Tuning a minibinder against ferrous iron transport protein A

Ferrous iron transport protein A is a small bacterial protein involved in iron uptake. The site considered here runs across several of its beta strands and onto neighboring loops, including a proline-rich stretch near the end of the chain.

The target sequence: MPSSPVELLRSLAPGTRVVVRRRIEGGFADTLGDLVAHDGATVTIRTRRGNAVVLLEDVVAAKPVPPPPPRRAARRPEG

The starting design, a helical minibinder of 78 residues: HIEYTYKELESKLEEIVEDEELLERFADFIEEQLGEESGENFYAIFEDGGAASYQFLELWLKDERFRKVLNDFLNEIQ

A model of the two together, with the target as the first chain:
């Protein structure tokens, strides 16, 4: 059975947290976030920095990831 | 100060990702050295320990900056 990362991403429900590795100029980049939507050629992942639109043809690896552990309360610099 | 070979770094990284305490400590070190996003990505990818995670491990090791960070971490805990 083929276990391509594109097929994996299409099988995941919207809202699933994922990490996607994609080919970029000079190497690879990981995109971590929540799966928002996909169409026939792209997947949209909501990241901390905003929505990232990833070309499925550039995807070389993908998997769901667990929800993030609770971080300790953020340091609060005094203003 | 120890300069580990690539093969040694790979072996040590595999040990780190299988040890919950070391994984967390290394992810914090990555945040410090490479930024919050990098540390979060590393932790999220490796905390479940699944076979698919090893694809991501190799790509991290191909990154020269990551290898330096890993080498520095190993010297800090050693």
């Amino acid at each position: 059975m083929p276990s391509s990362p594109v097929e994996l991403l299409r099988s995941l429900a919207p809202g699933t947290r994922v990490v996607v590795r994609r080919r970029i100029e000079g190497g690879f980049a990981d995109t971590l976030g929540d799966l928002v939507a996909h169409d026939g050629a792209t997947v949209t992942i909501r990241t901390r920095r905003g929505n990232a639109v990833v070309l499925l043809e550039d995807v070389v690896a993908a998997k769901p990831v667990p929800p993030p552990p609770p971080r300790r309360a953020a340091r609060r610099p005094e203003g | 100060h120890i300069e580990y070979t690539y093969k040694e770094l790979e072996s040590k990284l595999e040990e780190i990702v299988e040890d919950e305490e070391l994984l967390e400590r290394f992810a914090d070190f990555i945040e410090e050295q490479l930024g919050e996003e990098s540390g979060e990505n590393f932790y999220a990818i490796f905390e479940d320990g699944g076979a698919a995670s090893y694809q991501f491990l190799e790509l991290w090791l191909k990154d020269e900056r990551f290898r330096k960070v890993l080498n520095d971490f190993l010297n800090e805990i050693q």

Every structure and binding outcome below comes from computation rather than measurement.

The starting binder meets the target mainly through its third and fourth helices. Binder Ile45 and Phe56 lie against target Val19, while binder Asp48, Ala52 and Ser53 gather around target Lys63. Each candidate makes one or more changes to the binder and is compared with the baseline, the best design up to that point.

Does E31H improve complementarity with the target? Prediction: No, binding is about the same. In the baseline, Glu31 on the binder's second helix forms a salt bridge with target Arg71. Histidine gives up the negative charge, which suggests the bridge matters little, although the candidate's position on the target is too uncertain to describe. The baseline stays.

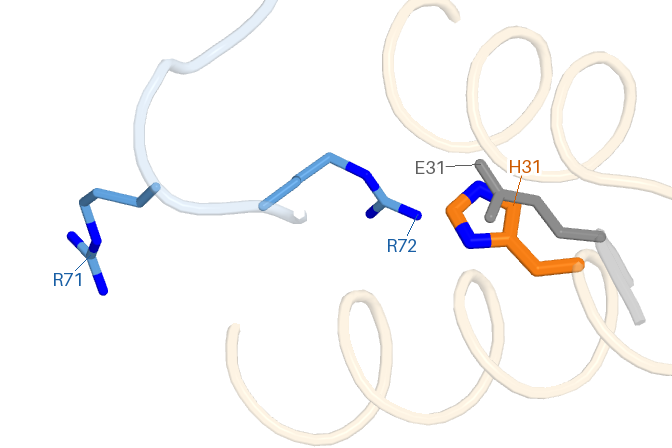
E31H beside target Arg71 and Arg72, with the old side chain in gray, the new one in orange and target residues in blue. The close-ups each come from a single predicted structure, whose polar contacts are dashed; only those that persist from model to model count as bonds in the text.

Is the R25K candidate a stronger binder? Prediction: No, it binds about as well. Neither arginine nor lysine at this second-helix position keeps in contact with the target, and the positive charge is preserved. The change is not kept.

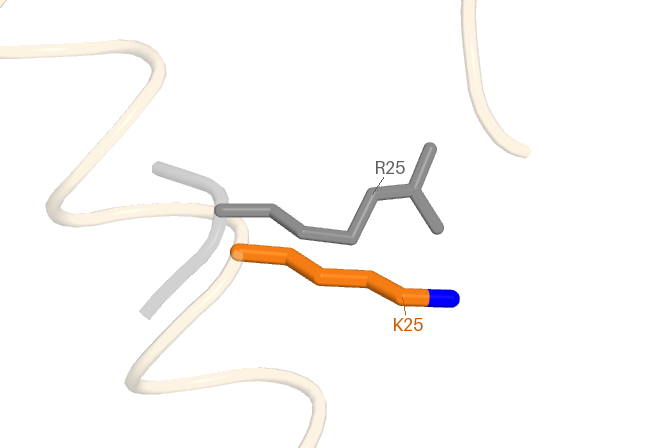
R25K, with no target residue close enough to draw.

Would S38A, E47Q and W60Y together count as affinity-maturing? Prediction: No, they erode affinity. Of the original binder residues, only Glu47 on the third helix has a steady partner, target Pro66. The candidate cannot be placed reliably on the target, and with all three changes made at once, none can be singled out as the cause. The set is dropped.

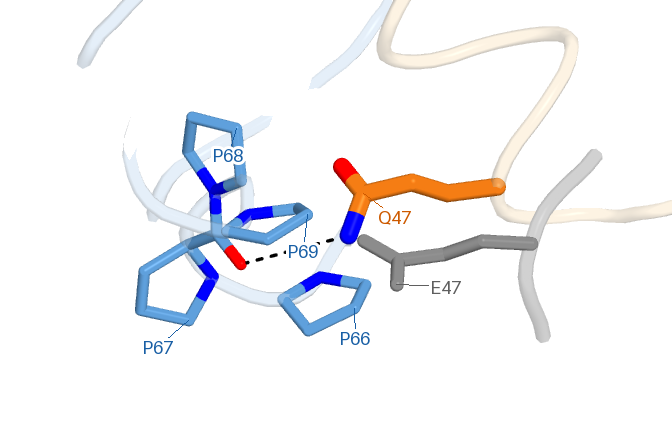
E47Q alongside target Pro66, Pro67, Pro68 and Pro69.

Does N41I hurt binding? Prediction: No, it helps. Asn41, on the binder's third helix, rests against target Leu32. Isoleucine keeps that contact and also reaches target Asp30. A branched hydrocarbon probably makes a better neighbor for leucine than a polar amide, which is costly to shield from water. N41I enters the baseline.

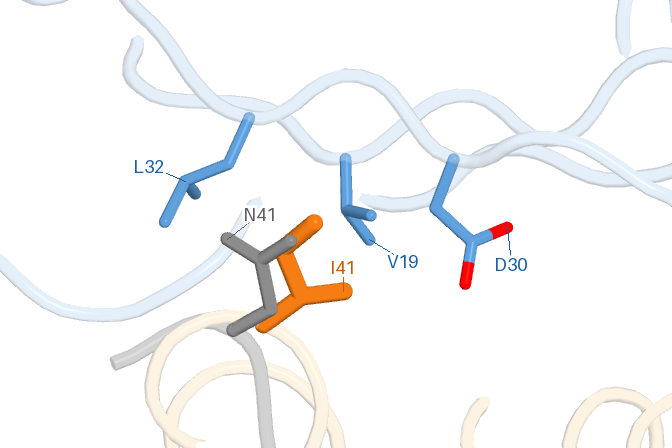
N41I with target Val19, Asp30 and Leu32.

What do E47R, Y54R and W60Y together do to affinity? Prediction: Affinity increases greatly. Where binder Glu47 touches only target Pro66, Arg47 lies along Pro66 and Pro69 and hydrogen bonds to the backbone of Pro67. On the fourth helix, position 54 has no lasting target contact either way, and Tyr60 only grazes target Arg21 and Asp30, as Trp60 does.

Elsewhere, binder Ile41 now reaches target Val19. Around target Lys63, binder Gly49 gains a backbone hydrogen bond while binder Ser53 trades its hydrogen bond for simple packing. Arginine plausibly suits the proline stretch, since its long side chain can cover the rings and donate to a backbone carbonyl, but no candidate tests it alone. The credit belongs to the set, and all three changes are carried forward.

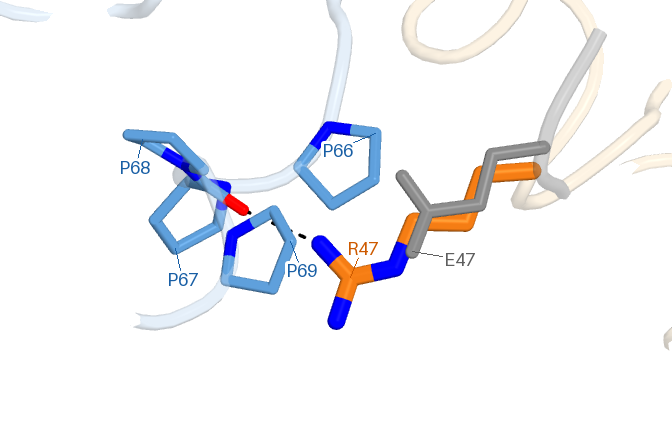
E47R alongside target Pro66, Pro67, Pro68 and Pro69.

Does F56M improve the fit at the interface? Prediction: No, binding worsens sharply. Phe56, on the binder's fourth helix, sits among target Val19, Arg21, Ala61, Ala62 and Lys63. With methionine, no dependable bound arrangement emerges. A slim, flexible side chain probably cannot cover this patch as a broad, rigid ring does. Phe56 stays.

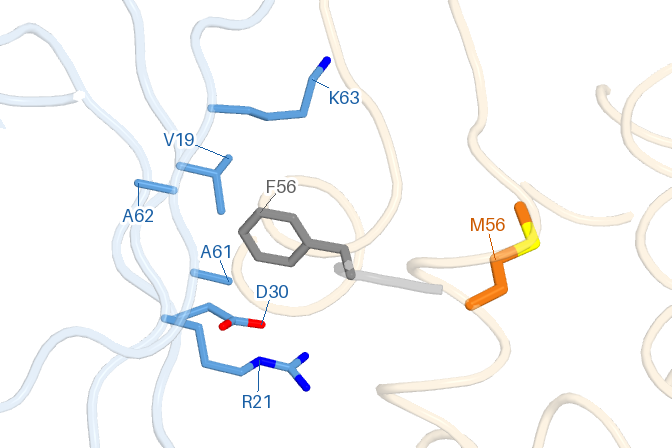
F56M laid onto the earlier design's pose, with target Val19, Arg21, Asp30, Ala61, Ala62 and Lys63.

Is the E76Y candidate a stronger binder? Prediction: No, it binds about as well as the baseline. Position 76 is on the binder's fifth helix, where neither glutamate nor the aromatic ring finds a steady partner on the target. Glu76 remains.

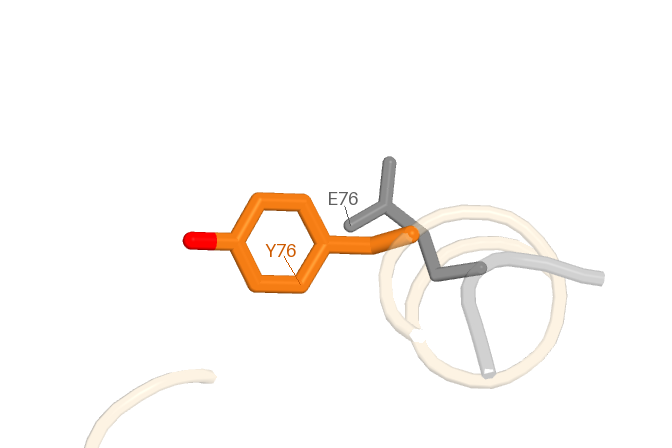
E76Y, with no target residue near enough to show.

Would I45V be considered an affinity-maturing change? Prediction: No, affinity stays flat. Ile45, on the binder's third helix, presses against target Val19 and makes a backbone hydrogen bond to target Lys63. Valine does both too, so a similar branched side chain one carbon shorter appears sufficient. The baseline keeps Ile45.

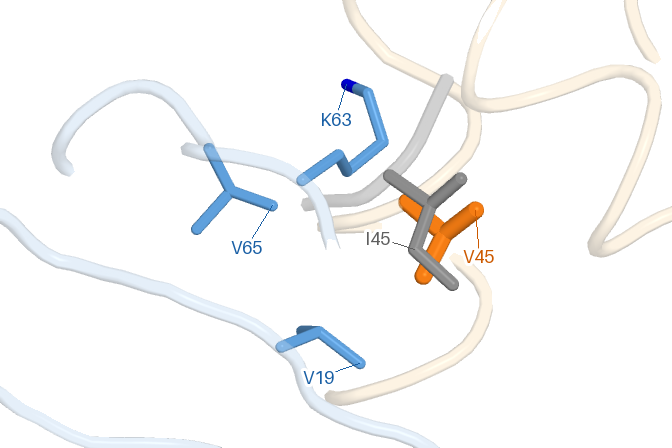
I45V with target Val19, Lys63 and Val65.

Does I45W hurt binding? Prediction: Yes, it does. Tryptophan keeps isoleucine's contacts, spreads onto target Val20, Arg21, Asp30, Ala61, Ala62 and Lys63, and hydrogen bonds to Asp30. Binder Ala44 also gains a backbone hydrogen bond to target Lys63.

The neighbors pay for this, however. Binder Ile41 loses target Val19, and binder Gly49 and Ala52 both lose their hold on target Lys63. The large ring may be crowding an area that already fits well, a reminder that extra contacts need not improve predicted binding. The change is dropped.

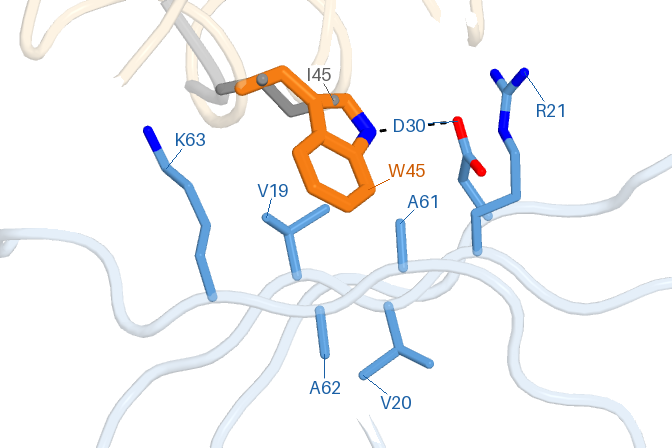
I45W among target Val19, Val20, Arg21, Asp30, Ala61, Ala62 and Lys63.

How does Q55R affect affinity for the target? Prediction: Affinity increases. Gln55, on the binder's fourth helix, makes no consistent target contact, whereas Arg55 hydrogen bonds to the backbone of target Val60. Arginine's extra length probably brings a donor within reach of that strand. Q55R joins the baseline.

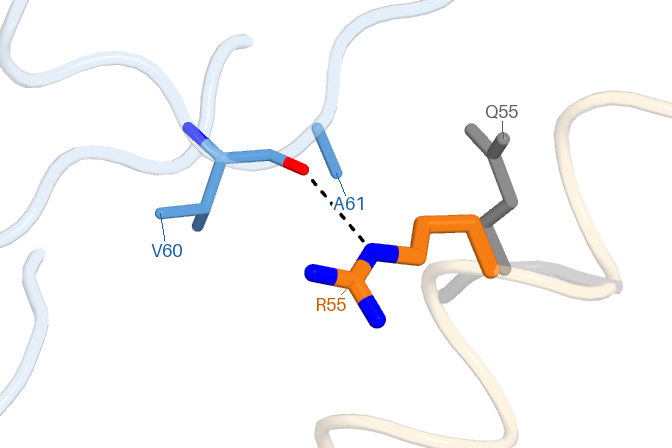
Q55R beside target Val60 and Ala61.

Does E18S improve complementarity with the target? Prediction: No, binding is essentially unchanged. Neither glutamate nor serine engages the target from this spot on the binder's first helix, so the lost charge breaks no interface contact. The baseline stands.

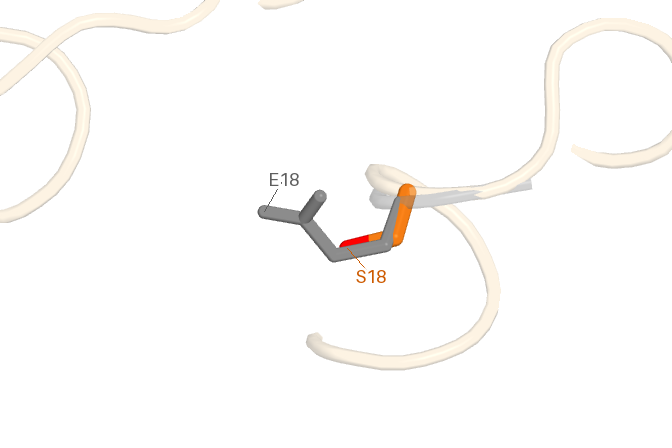
E18S, with no target residue within drawing distance.

Is the Y6D candidate a stronger binder? Prediction: No, it binds about equally well. Replacing an aromatic ring with a small acid is a big chemical step, but this first-helix position has no regular contact with the target before or after. The binder keeps Tyr6.

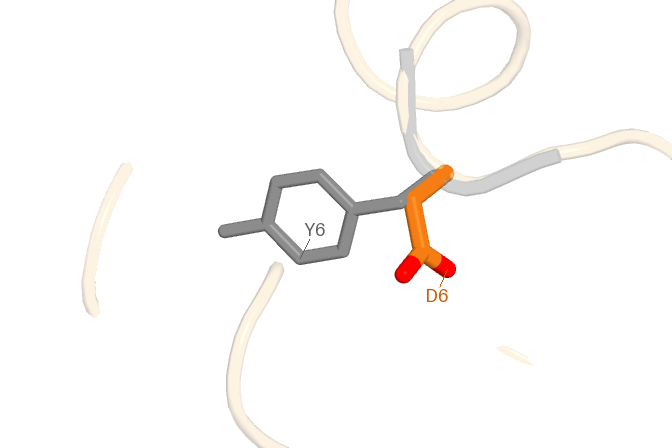
Y6D, with no target residue close enough to appear.

Would K12R count as an affinity-maturing change? Prediction: No, it erodes affinity severely. Lys12, also on the binder's first helix, has no stable target contact, and arginine preserves its charge, yet the candidate cannot be positioned with confidence. The contacts do not explain this result. Lys12 stays.

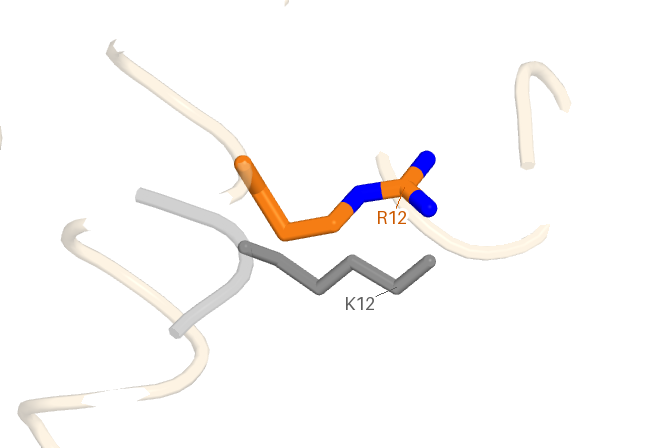
K12R laid onto the earlier design's pose, with no target residue close enough to draw.

Does L74I hurt binding? Prediction: No, binding is essentially unchanged. This exchanges similar hydrophobic side chains on the binder's fifth helix, and neither is in steady touch with the target. The change is not carried forward.

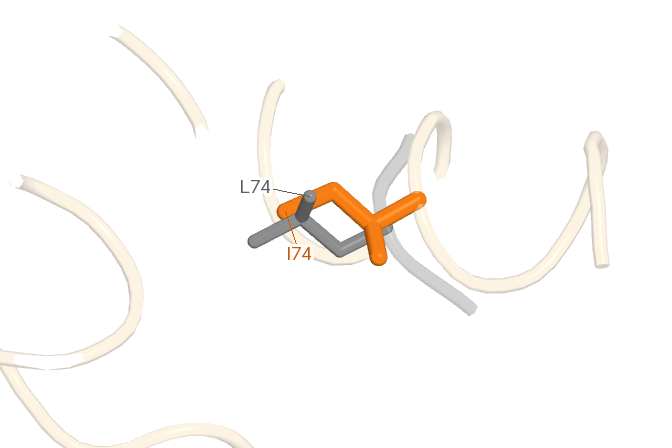
L74I, with no target residue near enough to include.

What is the effect of R47Y on affinity? Prediction: Affinity falls steeply. The change removes the binder arginine that lies along target Pro66 and Pro69 and bonds to the backbone of Pro67. Aromatic rings often pair well with proline, but here no convincing bound structure results. Tyrosine may lack the flexibility and hydrogen-bonding geometry that let arginine follow this loop. Arg47 is retained.

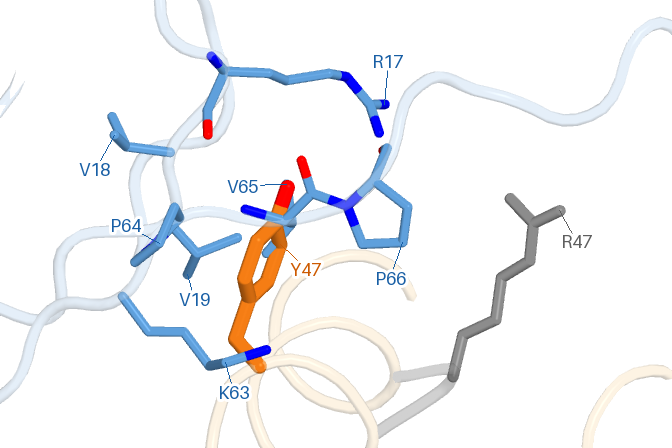
R47Y laid onto the earlier design's pose, with target Arg17, Val18, Val19, Lys63, Pro64, Val65 and Pro66.

Does I41K improve complementarity at the interface? Prediction: No, binding becomes much worse. Binder Ile41 nestles against target Val19, Asp30 and Leu32. Lysine might seem a natural partner for that aspartate, but the candidate's placement is too uncertain to show any pairing. Putting a charge against valine and leucine is the likely cost. Ile41 stays.

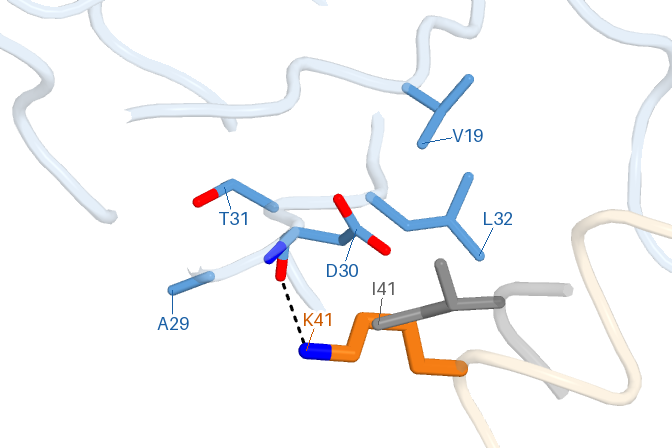
I41K with target Val19, Ala29, Asp30, Thr31 and Leu32.

Is the candidate with A52E, F56M and E58F a stronger binder? Prediction: No, it is far weaker. All three changes lie on the fourth helix. Glu52 keeps alanine's contact with target Lys63 and adds target Leu8, while position 58 stays off the interface. Met56 holds on to target Ala61, Ala62 and Lys63 but loses Val19 and Arg21. Binder Ser53 regains its hydrogen bond to target Lys63 as binder Gly49 loses its own.

Because F56M alone also causes a large predicted loss, it could account for this one, though the separate effects of the other two changes are unknown. None is kept.

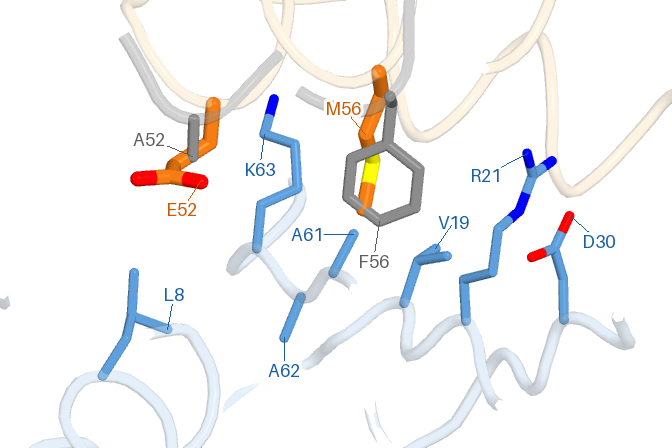
F56M and A52E with target Leu8, Val19, Arg21, Asp30, Ala61, Ala62 and Lys63.

Would I45R be considered affinity-maturing? Prediction: No, it erodes affinity badly. Binder Ile45 offers a compact nonpolar surface to target Val19 and a backbone hydrogen bond to target Lys63. The arginine candidate has no trustworthy bound position, so its contacts are unknown. Read alongside valine and tryptophan, it suggests that this spot suits neither bulk nor charge. The baseline is unchanged.

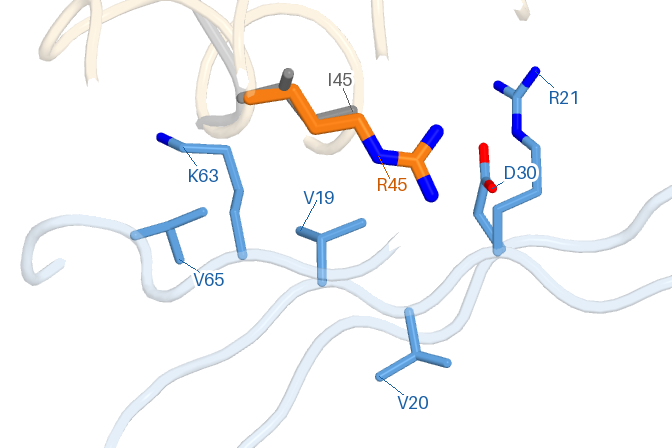
I45R laid onto the earlier design's pose, with target Val19, Val20, Arg21, Asp30, Lys63 and Val65.

Do E40D, Y43F and L59I together hurt binding? Prediction: Yes, they hurt it greatly. On the binder's third helix, Glu40 forms salt bridges with target Arg17 and Arg48 and touches Leu32, whereas the shorter Asp40 keeps only the bridge to Arg48. Binder Phe43 meets target Pro69 just as tyrosine does. On the fourth helix, Ile59 keeps leucine's contact with target Arg21 and adds Phe28 and Val60. Lost reach at position 40 is a plausible cause, but none of these changes is tested alone. The set is dropped.

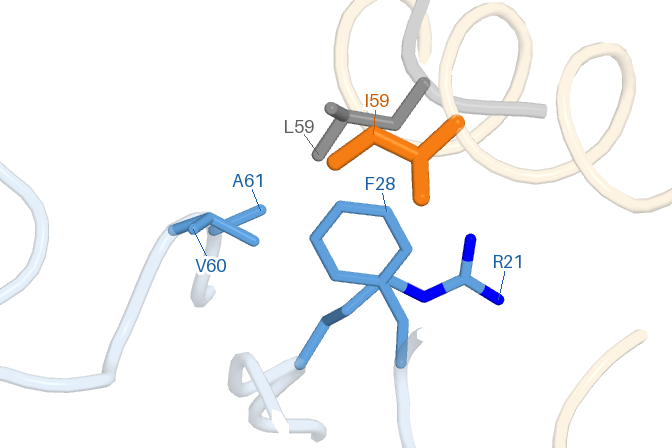
L59I with target Arg21, Phe28, Val60 and Ala61.

The best design overall carries N41I, E47R, Y54R, Q55R and W60Y. It is predicted to bind far better than the starting design, and its interface is modelled with confidence.

The final sequence: HIEYTYKELESKLEEIVEDEELLERFADFIEEQLGEESGEIFYAIFRDGGAASRRFLELYLKDERFRKVLNDFLNEIQ

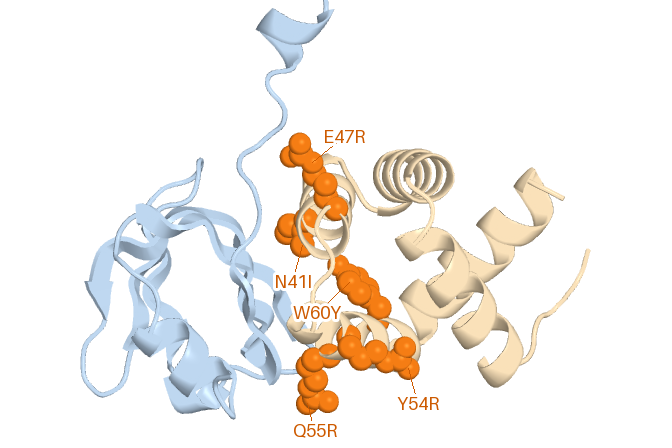
The whole final complex, with the target in pale blue, the binder in pale orange and side chains that differ from the start as orange spheres.

So what does this target want from a binder? At the center, the predictions favor well-sized hydrophobic side chains around target Val19. That means isoleucine at binder position 41, a compact branched residue such as isoleucine or valine at 45, and phenylalanine at 56 spanning the strands. Next to them, target Lys63 is held in the model by a salt bridge from binder Asp48, backbone hydrogen bonds from Ile45 and Gly49, and contacts from the small Ala52 and Ser53.

Around that center, the predictions favor long polar side chains. Binder Arg47 follows the proline stretch and bonds to its backbone, and binder Arg55 reaches the backbone of target Val60. Glutamate at binder position 40, bridging target Arg17 and Arg48, also looks worth keeping, though the evidence comes from a combined change.

The predictions disfavor lysine at binder position 41, tryptophan or arginine at 45, tyrosine at 47 and methionine at 56. Single changes that stay away from the interface bring no predicted gain, and K12R shows that even a conservative one can carry a large predicted cost.